# Mutating a nanobody against a DUF2251 domain-containing protein

The starting design is a 116-residue nanobody that lies across the strands and adjoining loops of a DUF2251 domain-containing protein from Bacteroidota. All structures and binding outcomes here are computed rather than measured.

Target: MNNEVKLIIYTEEALHVGQTTSIDSEADNGNCVVFQDNGETGYFYAIDKVNEELVVLDALHIYNVKDVVNTDEQCLVKILWTEDHSIAILSINNYYHALFDFANHRGCSRTGFPEASKVWNNQTNRQLTDAVLDELFF

Starting nanobody: QVQLVESGGGLVRTGGSLRLSCAASGSISRILLVKWYRQAPGLQREWIATIFSSELAEYASSVEGRFTGSRENEETVYLYLNNLEPEDTAVYYCEVLLGKNFPSYWGQGTQVTVSS

Predicted structure:
Amino acid sequence: MNNEVKLIIYTEEALHVGQTTSIDSEADNGNCVVFQDNGETGYFYAIDKVNEELVVLDALHIYNVKDVVNTDEQCLVKILWTEDHSIAILSINNYYHALFDFANHRGCSRTGFPEASKVWNNQTNRQLTDAVLDELFF
Amino acid sequence: QVQLVESGGGLVRTGGSLRLSCAASGSISRILLVKWYRQAPGLQREWIATIFSSELAEYASSVEGRFTGSRENEETVYLYLNNLEPEDTAVYYCEVLLGKNFPSYWGQGTQVTVSS
Repeated sequence: MNNEVKLIIYTEEALHVGQTTSIDSEADNGNCVVFQDNGETGYFYAIDKVNEELVVLDALHIYNVKDVVNTDEQCLVKILWTEDHSIAILSINNYYHALFDFANHRGCSRTGFPEASKVWNNQTNRQLTDAVLDELFF
Repeated sequence: QVQLVESGGGLVRTGGSLRLSCAASGSISRILLVKWYRQAPGLQREWIATIFSSELAEYASSVEGRFTGSRENEETVYLYLNNLEPEDTAVYYCEVLLGKNFPSYWGQGTQVTVSS
């Protein structure tokens, strides 16, 4: 059985790390993600739309601006979705930094910070690794 | 234009309590979440709490069990600081994420000073 999962780029935008930036993507099923650089940190949020009301499900730390090298250089942000819109992925310069799996209530980022909400999911370690990517997509 | 104001800081003795507020005036959109940070003199700004629109909250281990966030209404979120210690002395900042187009705003901070 072929286990390859097709990823579709929904959003592609420029990023200058440390300059306030919001980049969002909404799938047809009402699942939404937002990448936000607030000048101090980069965060990735999972959002669900229920009866025209937005509910933040989860938040993943991506970077501290003070720790990023070469902030003068423009980065390329992509938000990708699986075809069934169950998983959203954050890519920066073609490197996968984080994902949300809405079907399994799972969020992972390279830092694994902060710990997952006990209500949406009960993960104790949510660090994104290449093994996680292989499990989900390859 | 949205203006974000933190308030409720002050001077308190060890073991005391304060309530900080984070209010977004001029907003036409609901606050989706609030992140709280603090910065002690000579240190880096530290994340301490995230209060979600679902009323779930996450806390840094340094404050968990002592600090509690709550939503008052569409424009105001509180952070209750209990059992304060001198090491909690810092300027406390909030950052809000709004629902329409997801802009983010920072306040200018409120000073908390805990005396022994």

Numbering runs sequentially along each chain, without an antibody scheme. The binder's Leu32, Leu33, Phe52, Leu97 and Phe102 cover a largely hydrophobic surface that includes target Val34, Tyr45, Ile47, Leu54 and Val56. Alongside, binder Glu95 and Trp106 hydrogen-bond to target Asn38. Each candidate is compared with the reference, the best design so far.

## p.Gly99Glu/p.Phe102Arg/p.Pro103Thr

In CDR3, Gly99 grazes target Leu54 and Pro103 grazes Ser22, while Phe102 rests against Asp24, Cys32, Val34, Ile47 and Leu54. The candidate's predicted interface is far worse than the reference's. No reliable pose emerges. Putting a charge into the greasy site of Phe102 is a plausible cause, though the mutations cannot be separated.

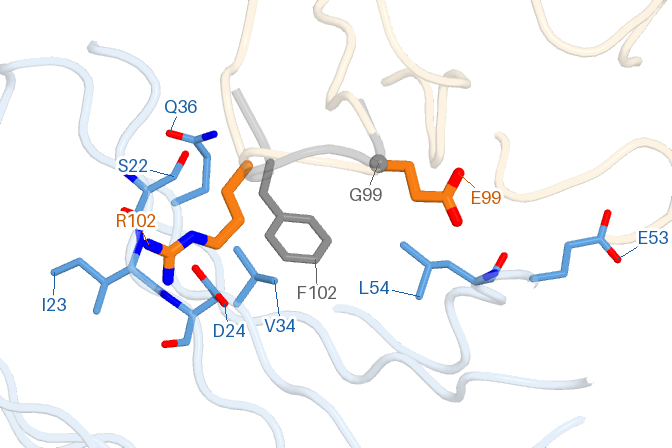
p.Phe102Arg and p.Gly99Glu overlaid on the earlier pose near target Asp24, Val34 and Leu54, with old side chains gray, new ones orange and target residues blue. Here and below, any dashes link polar atoms that lie close in one sampled model; the discussion ignores those that don't recur across predictions.

## p.Phe52His/p.Leu56Thr/p.Pro103Asn

Binder Phe52 contacts target Val56 and Ala59, binder Leu56 meets Val119, and Pro103 skims Ser22. With these mutations, the nanobody is predicted to bind far more loosely. Its placement becomes uncertain, perhaps because both hydrophobic CDR2 contacts turn polar at once.

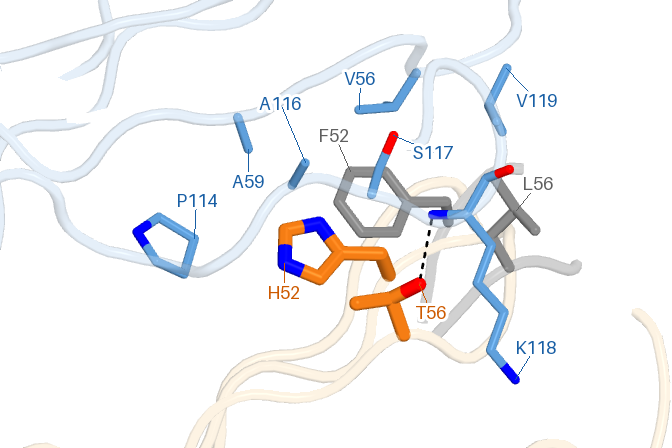
p.Phe52His and p.Leu56Thr near target Val56, Ala59 and Val119.

## p.Glu58Tyr

Glu58, in CDR2, lies against target Pro114. The tyrosine candidate is predicted to outbind the reference by a wide margin and replaces it. Tyr58 keeps the proline contact and hydrogen-bonds to the backbone of target Glu115, while binder Ser54 gains a bond to the Val56 backbone. Aromatic rings pack well on proline, and removing a negative charge near target Asp58 and Glu115 probably helps.

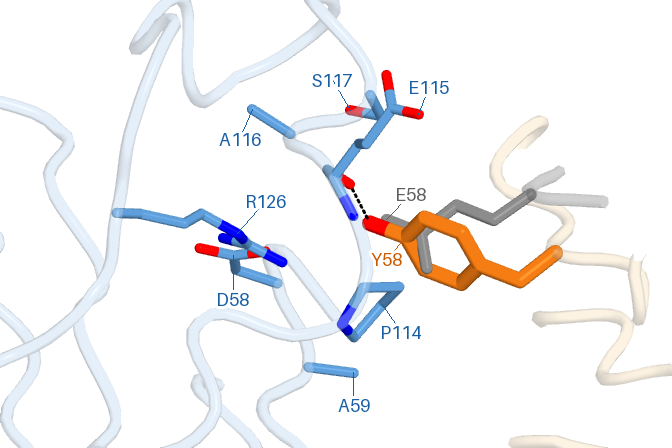
p.Glu58Tyr beside target Asp58, Pro114 and Glu115.

## p.Glu95Arg

In the reference, Glu95 of CDR3 hydrogen-bonds to target Gln36 and Asn38. Bearing arginine, the nanobody is expected to engage the target far less tightly. The model cannot place it with confidence. Arginine is longer and cannot accept hydrogen bonds from those amides, which may explain the loss.

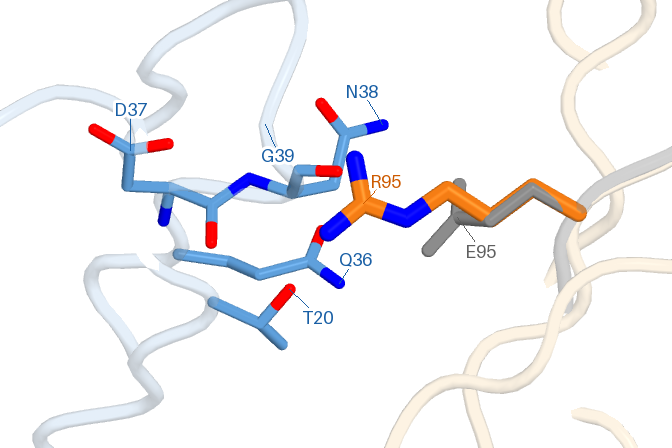
p.Glu95Arg overlaid on the earlier pose near target Gln36 and Asn38.

## p.Ser104Thr

Ser104, in CDR3, hydrogen-bonds to target Gln36. Threonine produces tighter predicted binding and is carried forward. It preserves that bond and adds packing against target Thr20 and Asn38, although binder Arg45 loses its packing on Glu40. The extra methyl group seems to fill spare room while the hydroxyl keeps its partner.

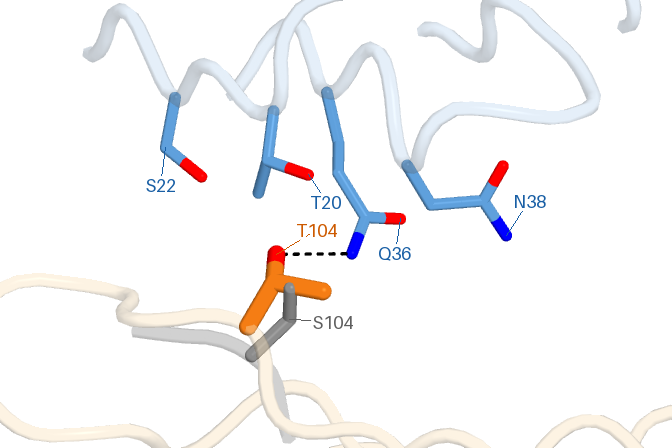
p.Ser104Thr among target Thr20, Gln36 and Asn38.

## p.Leu32Phe/p.Phe52Met/p.Ser53Thr

Binder Leu32 sits on target Leu54 and Val56, Phe52 spans Tyr45, Val56 and Ala59, and Ser53 brushes the Leu54–Val56 stretch. The computed interface is much poorer than the reference's. There is no dependable pose, and reshaping neighbouring side chains over the same strand may spoil the fit.

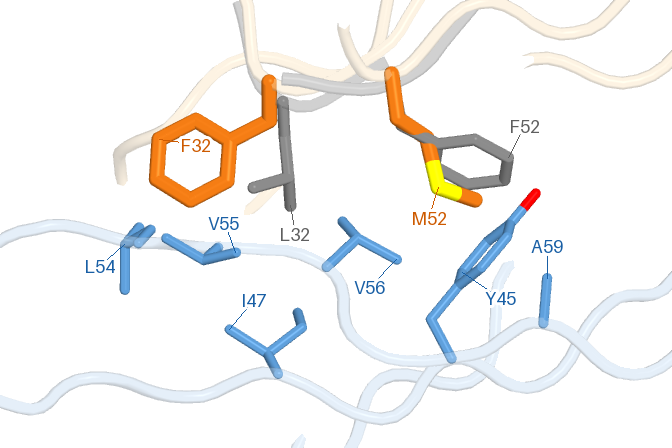
p.Leu32Phe and p.Phe52Met overlaid on the earlier pose near target Tyr45, Leu54 and Val56.

## p.Ser53Met

Ser53, in CDR2, only just reaches target Leu54, Val55 and Val56. With methionine, the modelled binding is far looser. Met53 finds no stable partner, and CDR3 loses packing on target Gln36 and Thr20 while framework contacts increase. The longer side chain may shift the whole nanobody slightly.

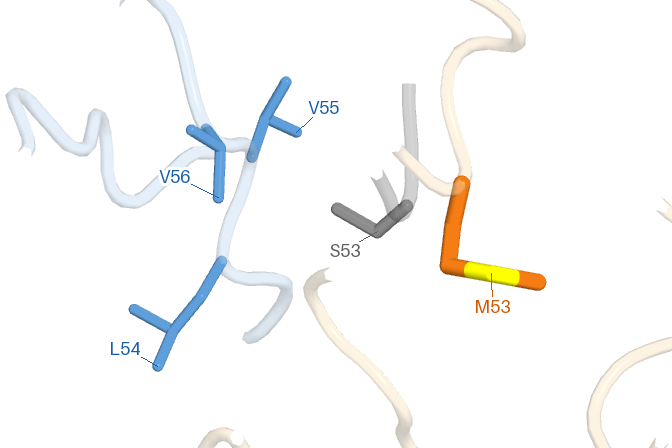
p.Ser53Met near target Leu54, Val55 and Val56.

## p.Phe52Ile

Phe52 covers target Tyr45, Val56 and Ala59. The isoleucine candidate roughly matches the reference in predicted binding and is not adopted. Ile52 touches only Val56, and binder Ser54 and Tyr58 lose their bonds to the target backbone. New contacts from binder Lys35, Tyr37 and Gln44 may compensate.

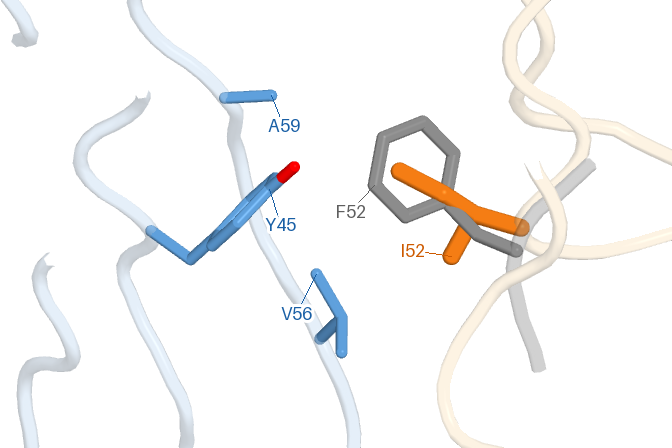
p.Phe52Ile beside target Tyr45, Val56 and Ala59.

## p.Leu33Ala/p.Tyr58Asp/p.Thr104Ser

Binder Leu33 leans on target Tyr45, Tyr58 holds the Pro114–Glu115 loop, and Thr104 contacts Thr20, Gln36 and Asn38. This candidate is predicted to engage the target much less tightly. It has no convincing pose. Every mutation removes packing surface, and aspartate returns a negative charge to an acidic neighbourhood, so several causes are possible.

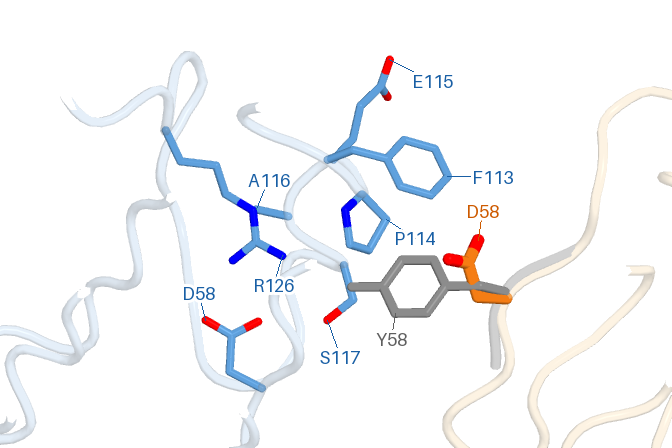
p.Tyr58Asp overlaid on the earlier pose near target Asp58, Pro114 and Glu115.

## p.Phe102Trp

Phe102 nestles against target Asp24, Val34 and Ile47, its backbone bonded to Ser22. Tryptophan yields far weaker predicted binding. Yet Trp102 touches more, adding Cys32, Leu54 and hydrogen bonds to Asp24 and Gln36. Binder Glu95 and Leu97 lose their contacts with Gln36, and Ser54 its bond to Val56, so the larger ring may fit at its neighbours' expense.

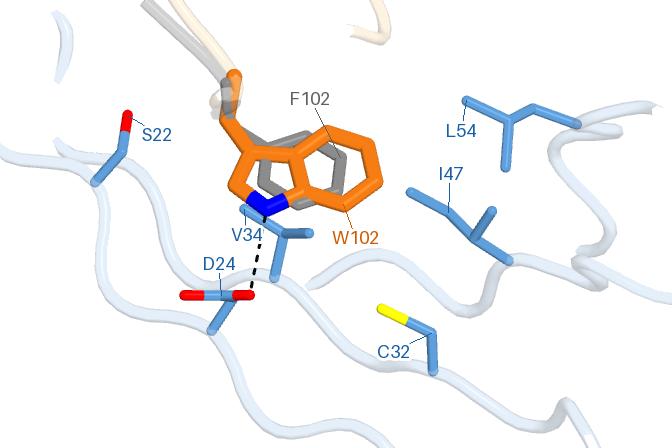
p.Phe102Trp among target Asp24, Cys32, Val34, Ile47 and Leu54.

## p.Leu32Ser/p.Phe52Ile/p.Tyr58Phe

Binder Leu32 and Phe52 share target Val56, while Tyr58 contacts Pro114 and the Glu115 backbone. The modelled interface falls far below the reference's. No pose is trustworthy. Since p.Phe52Ile alone is tolerated, suspicion falls on the lost leucine packing, the lost tyrosine hydroxyl, or the combination.

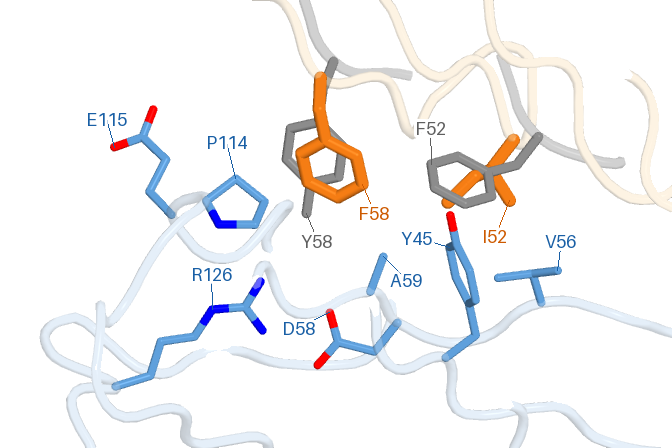
p.Tyr58Phe and p.Phe52Ile near target Val56, Asp58 and Pro114.

## p.Asn101Gly

Asn101, in CDR3, makes no lasting contact with the target. With glycine, the nanobody is predicted to bind about as before, and the reference stands. Gly101 also stays clear, so this side chain appears dispensable.

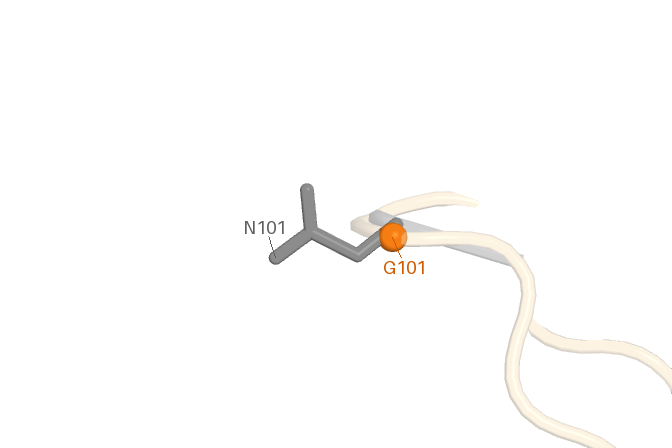
p.Asn101Gly, with no target residue close enough to draw.

## p.Ser54Asp

Binder Ser54 hydrogen-bonds to the backbone of target Val56. The aspartate candidate is computed to be about level with the reference and is not kept. Asp54 has no steady partner, and binder Arg30 trades its salt bridge with Glu53 for a bond to the Leu54 backbone. The serine's bond evidently contributes little.

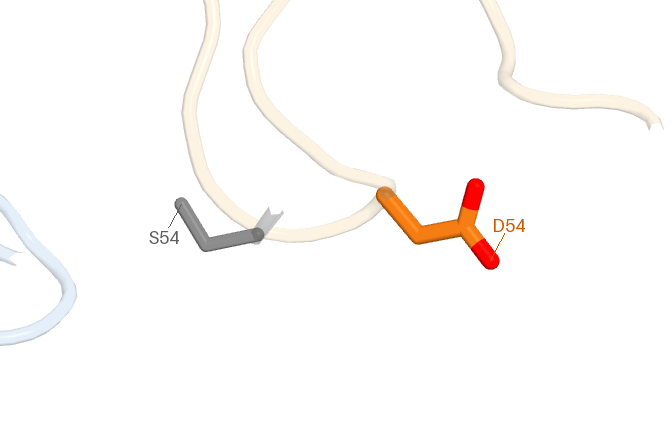
p.Ser54Asp, with the earlier binder overlaid on the new pose and no target residue close enough to draw.

## p.Phe52Ile/p.Gly99Ala/p.Asn101Gly

Phe52 lies over target Tyr45, Val56 and Ala59, Gly99 grazes Leu54, and Asn101 stays off the target. This candidate is predicted to engage the target more tightly and becomes the reference.

Ile52 retains only Val56, Ala99 still grazes Leu54, and Gly101 touches nothing. Binder Lys35, Tyr37 and Arg45 gain contacts with target Tyr43, Thr41 and Glu40, while the Arg30 salt bridge and the backbone bonds from Ser54 and Tyr58 go. These contacts do not clearly explain the gain. The mutations at 52 and 101 are each neutral alone, but p.Gly99Ala is never tested separately, so the credit stays with the set.

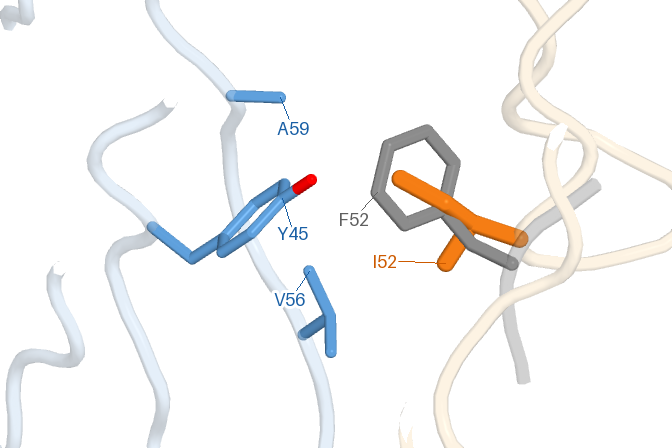
p.Phe52Ile near target Tyr45, Val56 and Ala59.

## p.Leu32Tyr

Leu32, in CDR1, rests on target Leu54 and Val56. Tyrosine gives much weaker predicted binding. The pose becomes unreliable, presumably because a large ring with a polar tip fits poorly against these aliphatic side chains.

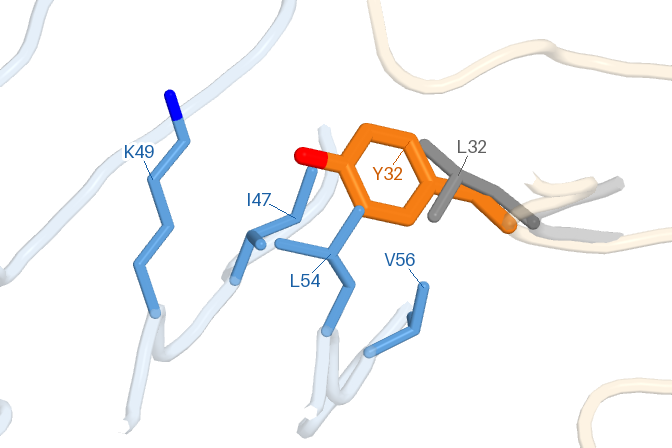
p.Leu32Tyr near target Ile47, Leu54 and Val56.

## p.Leu32Thr

The same leucine, against target Leu54 and Val56, now becomes threonine. The predicted interface is far worse than the reference's. Again no pose is secure. With both larger and smaller replacements faring badly, the site seems to need leucine's size and hydrophobicity.

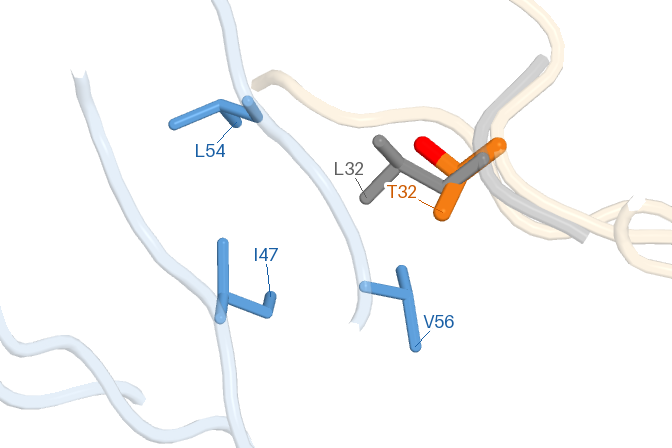
p.Leu32Thr overlaid on the earlier pose near target Ile47, Leu54 and Val56.

## p.Leu33Ile

Leu33, in CDR1, contacts target Tyr45. With isoleucine, modelled binding is essentially unchanged, and the reference stays. Ile33 keeps Tyr45 and also reaches Val56, suggesting that either aliphatic shape serves.

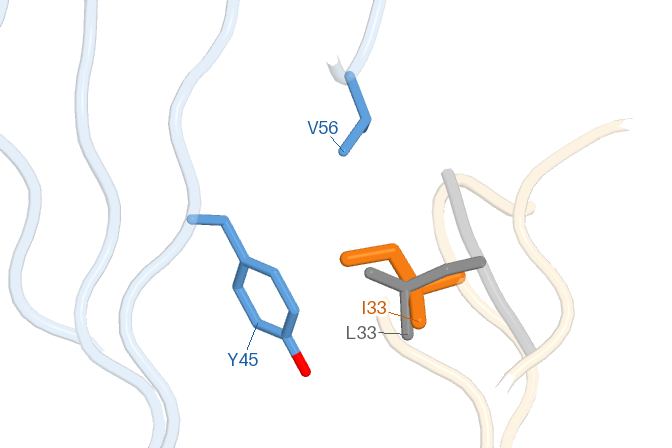
p.Leu33Ile beside target Tyr45 and Val56.

## The resulting design

The best design carries p.Phe52Ile/p.Glu58Tyr/p.Gly99Ala/p.Asn101Gly/p.Ser104Thr. It is predicted to bind far better than the start, with a confidently modelled interface. Here binder Tyr58 packs against target Pro114 and Ser117 and hydrogen-bonds to target Asp58.

Final nanobody: QVQLVESGGGLVRTGGSLRLSCAASGSISRILLVKWYRQAPGLQREWIATIISSELAYYASSVEGRFTGSRENEETVYLYLNNLEPEDTAVYYCEVLLAKGFPTYWGQGTQVTVSS

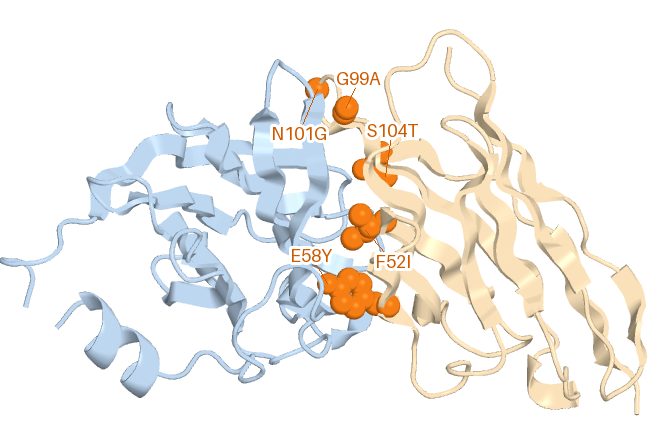
The whole final complex, with the target pale blue, the binder pale orange and side chains that differ from the start as orange spheres.

## What this target wants

The predictions favor closely fitted hydrophobic side chains over the target's strands: leucine at binder position 32 against Leu54 and Val56, phenylalanine at 102 against Val34, leucine or isoleucine at 33 against Tyr45, and isoleucine or phenylalanine at 52 against Val56.

Around that core, they favor tyrosine at 58 on the Pro114 loop, with glutamate at 95 and threonine at 104 facing Gln36 and Asn38. Binder positions 54 and 101 appear more forgiving.

They argue against extra bulk at 32, 53 or 102, a small polar residue at 32, arginine at 95 and an acidic residue at 58. Additional contacts are not enough by themselves, particularly when they disturb those already in place.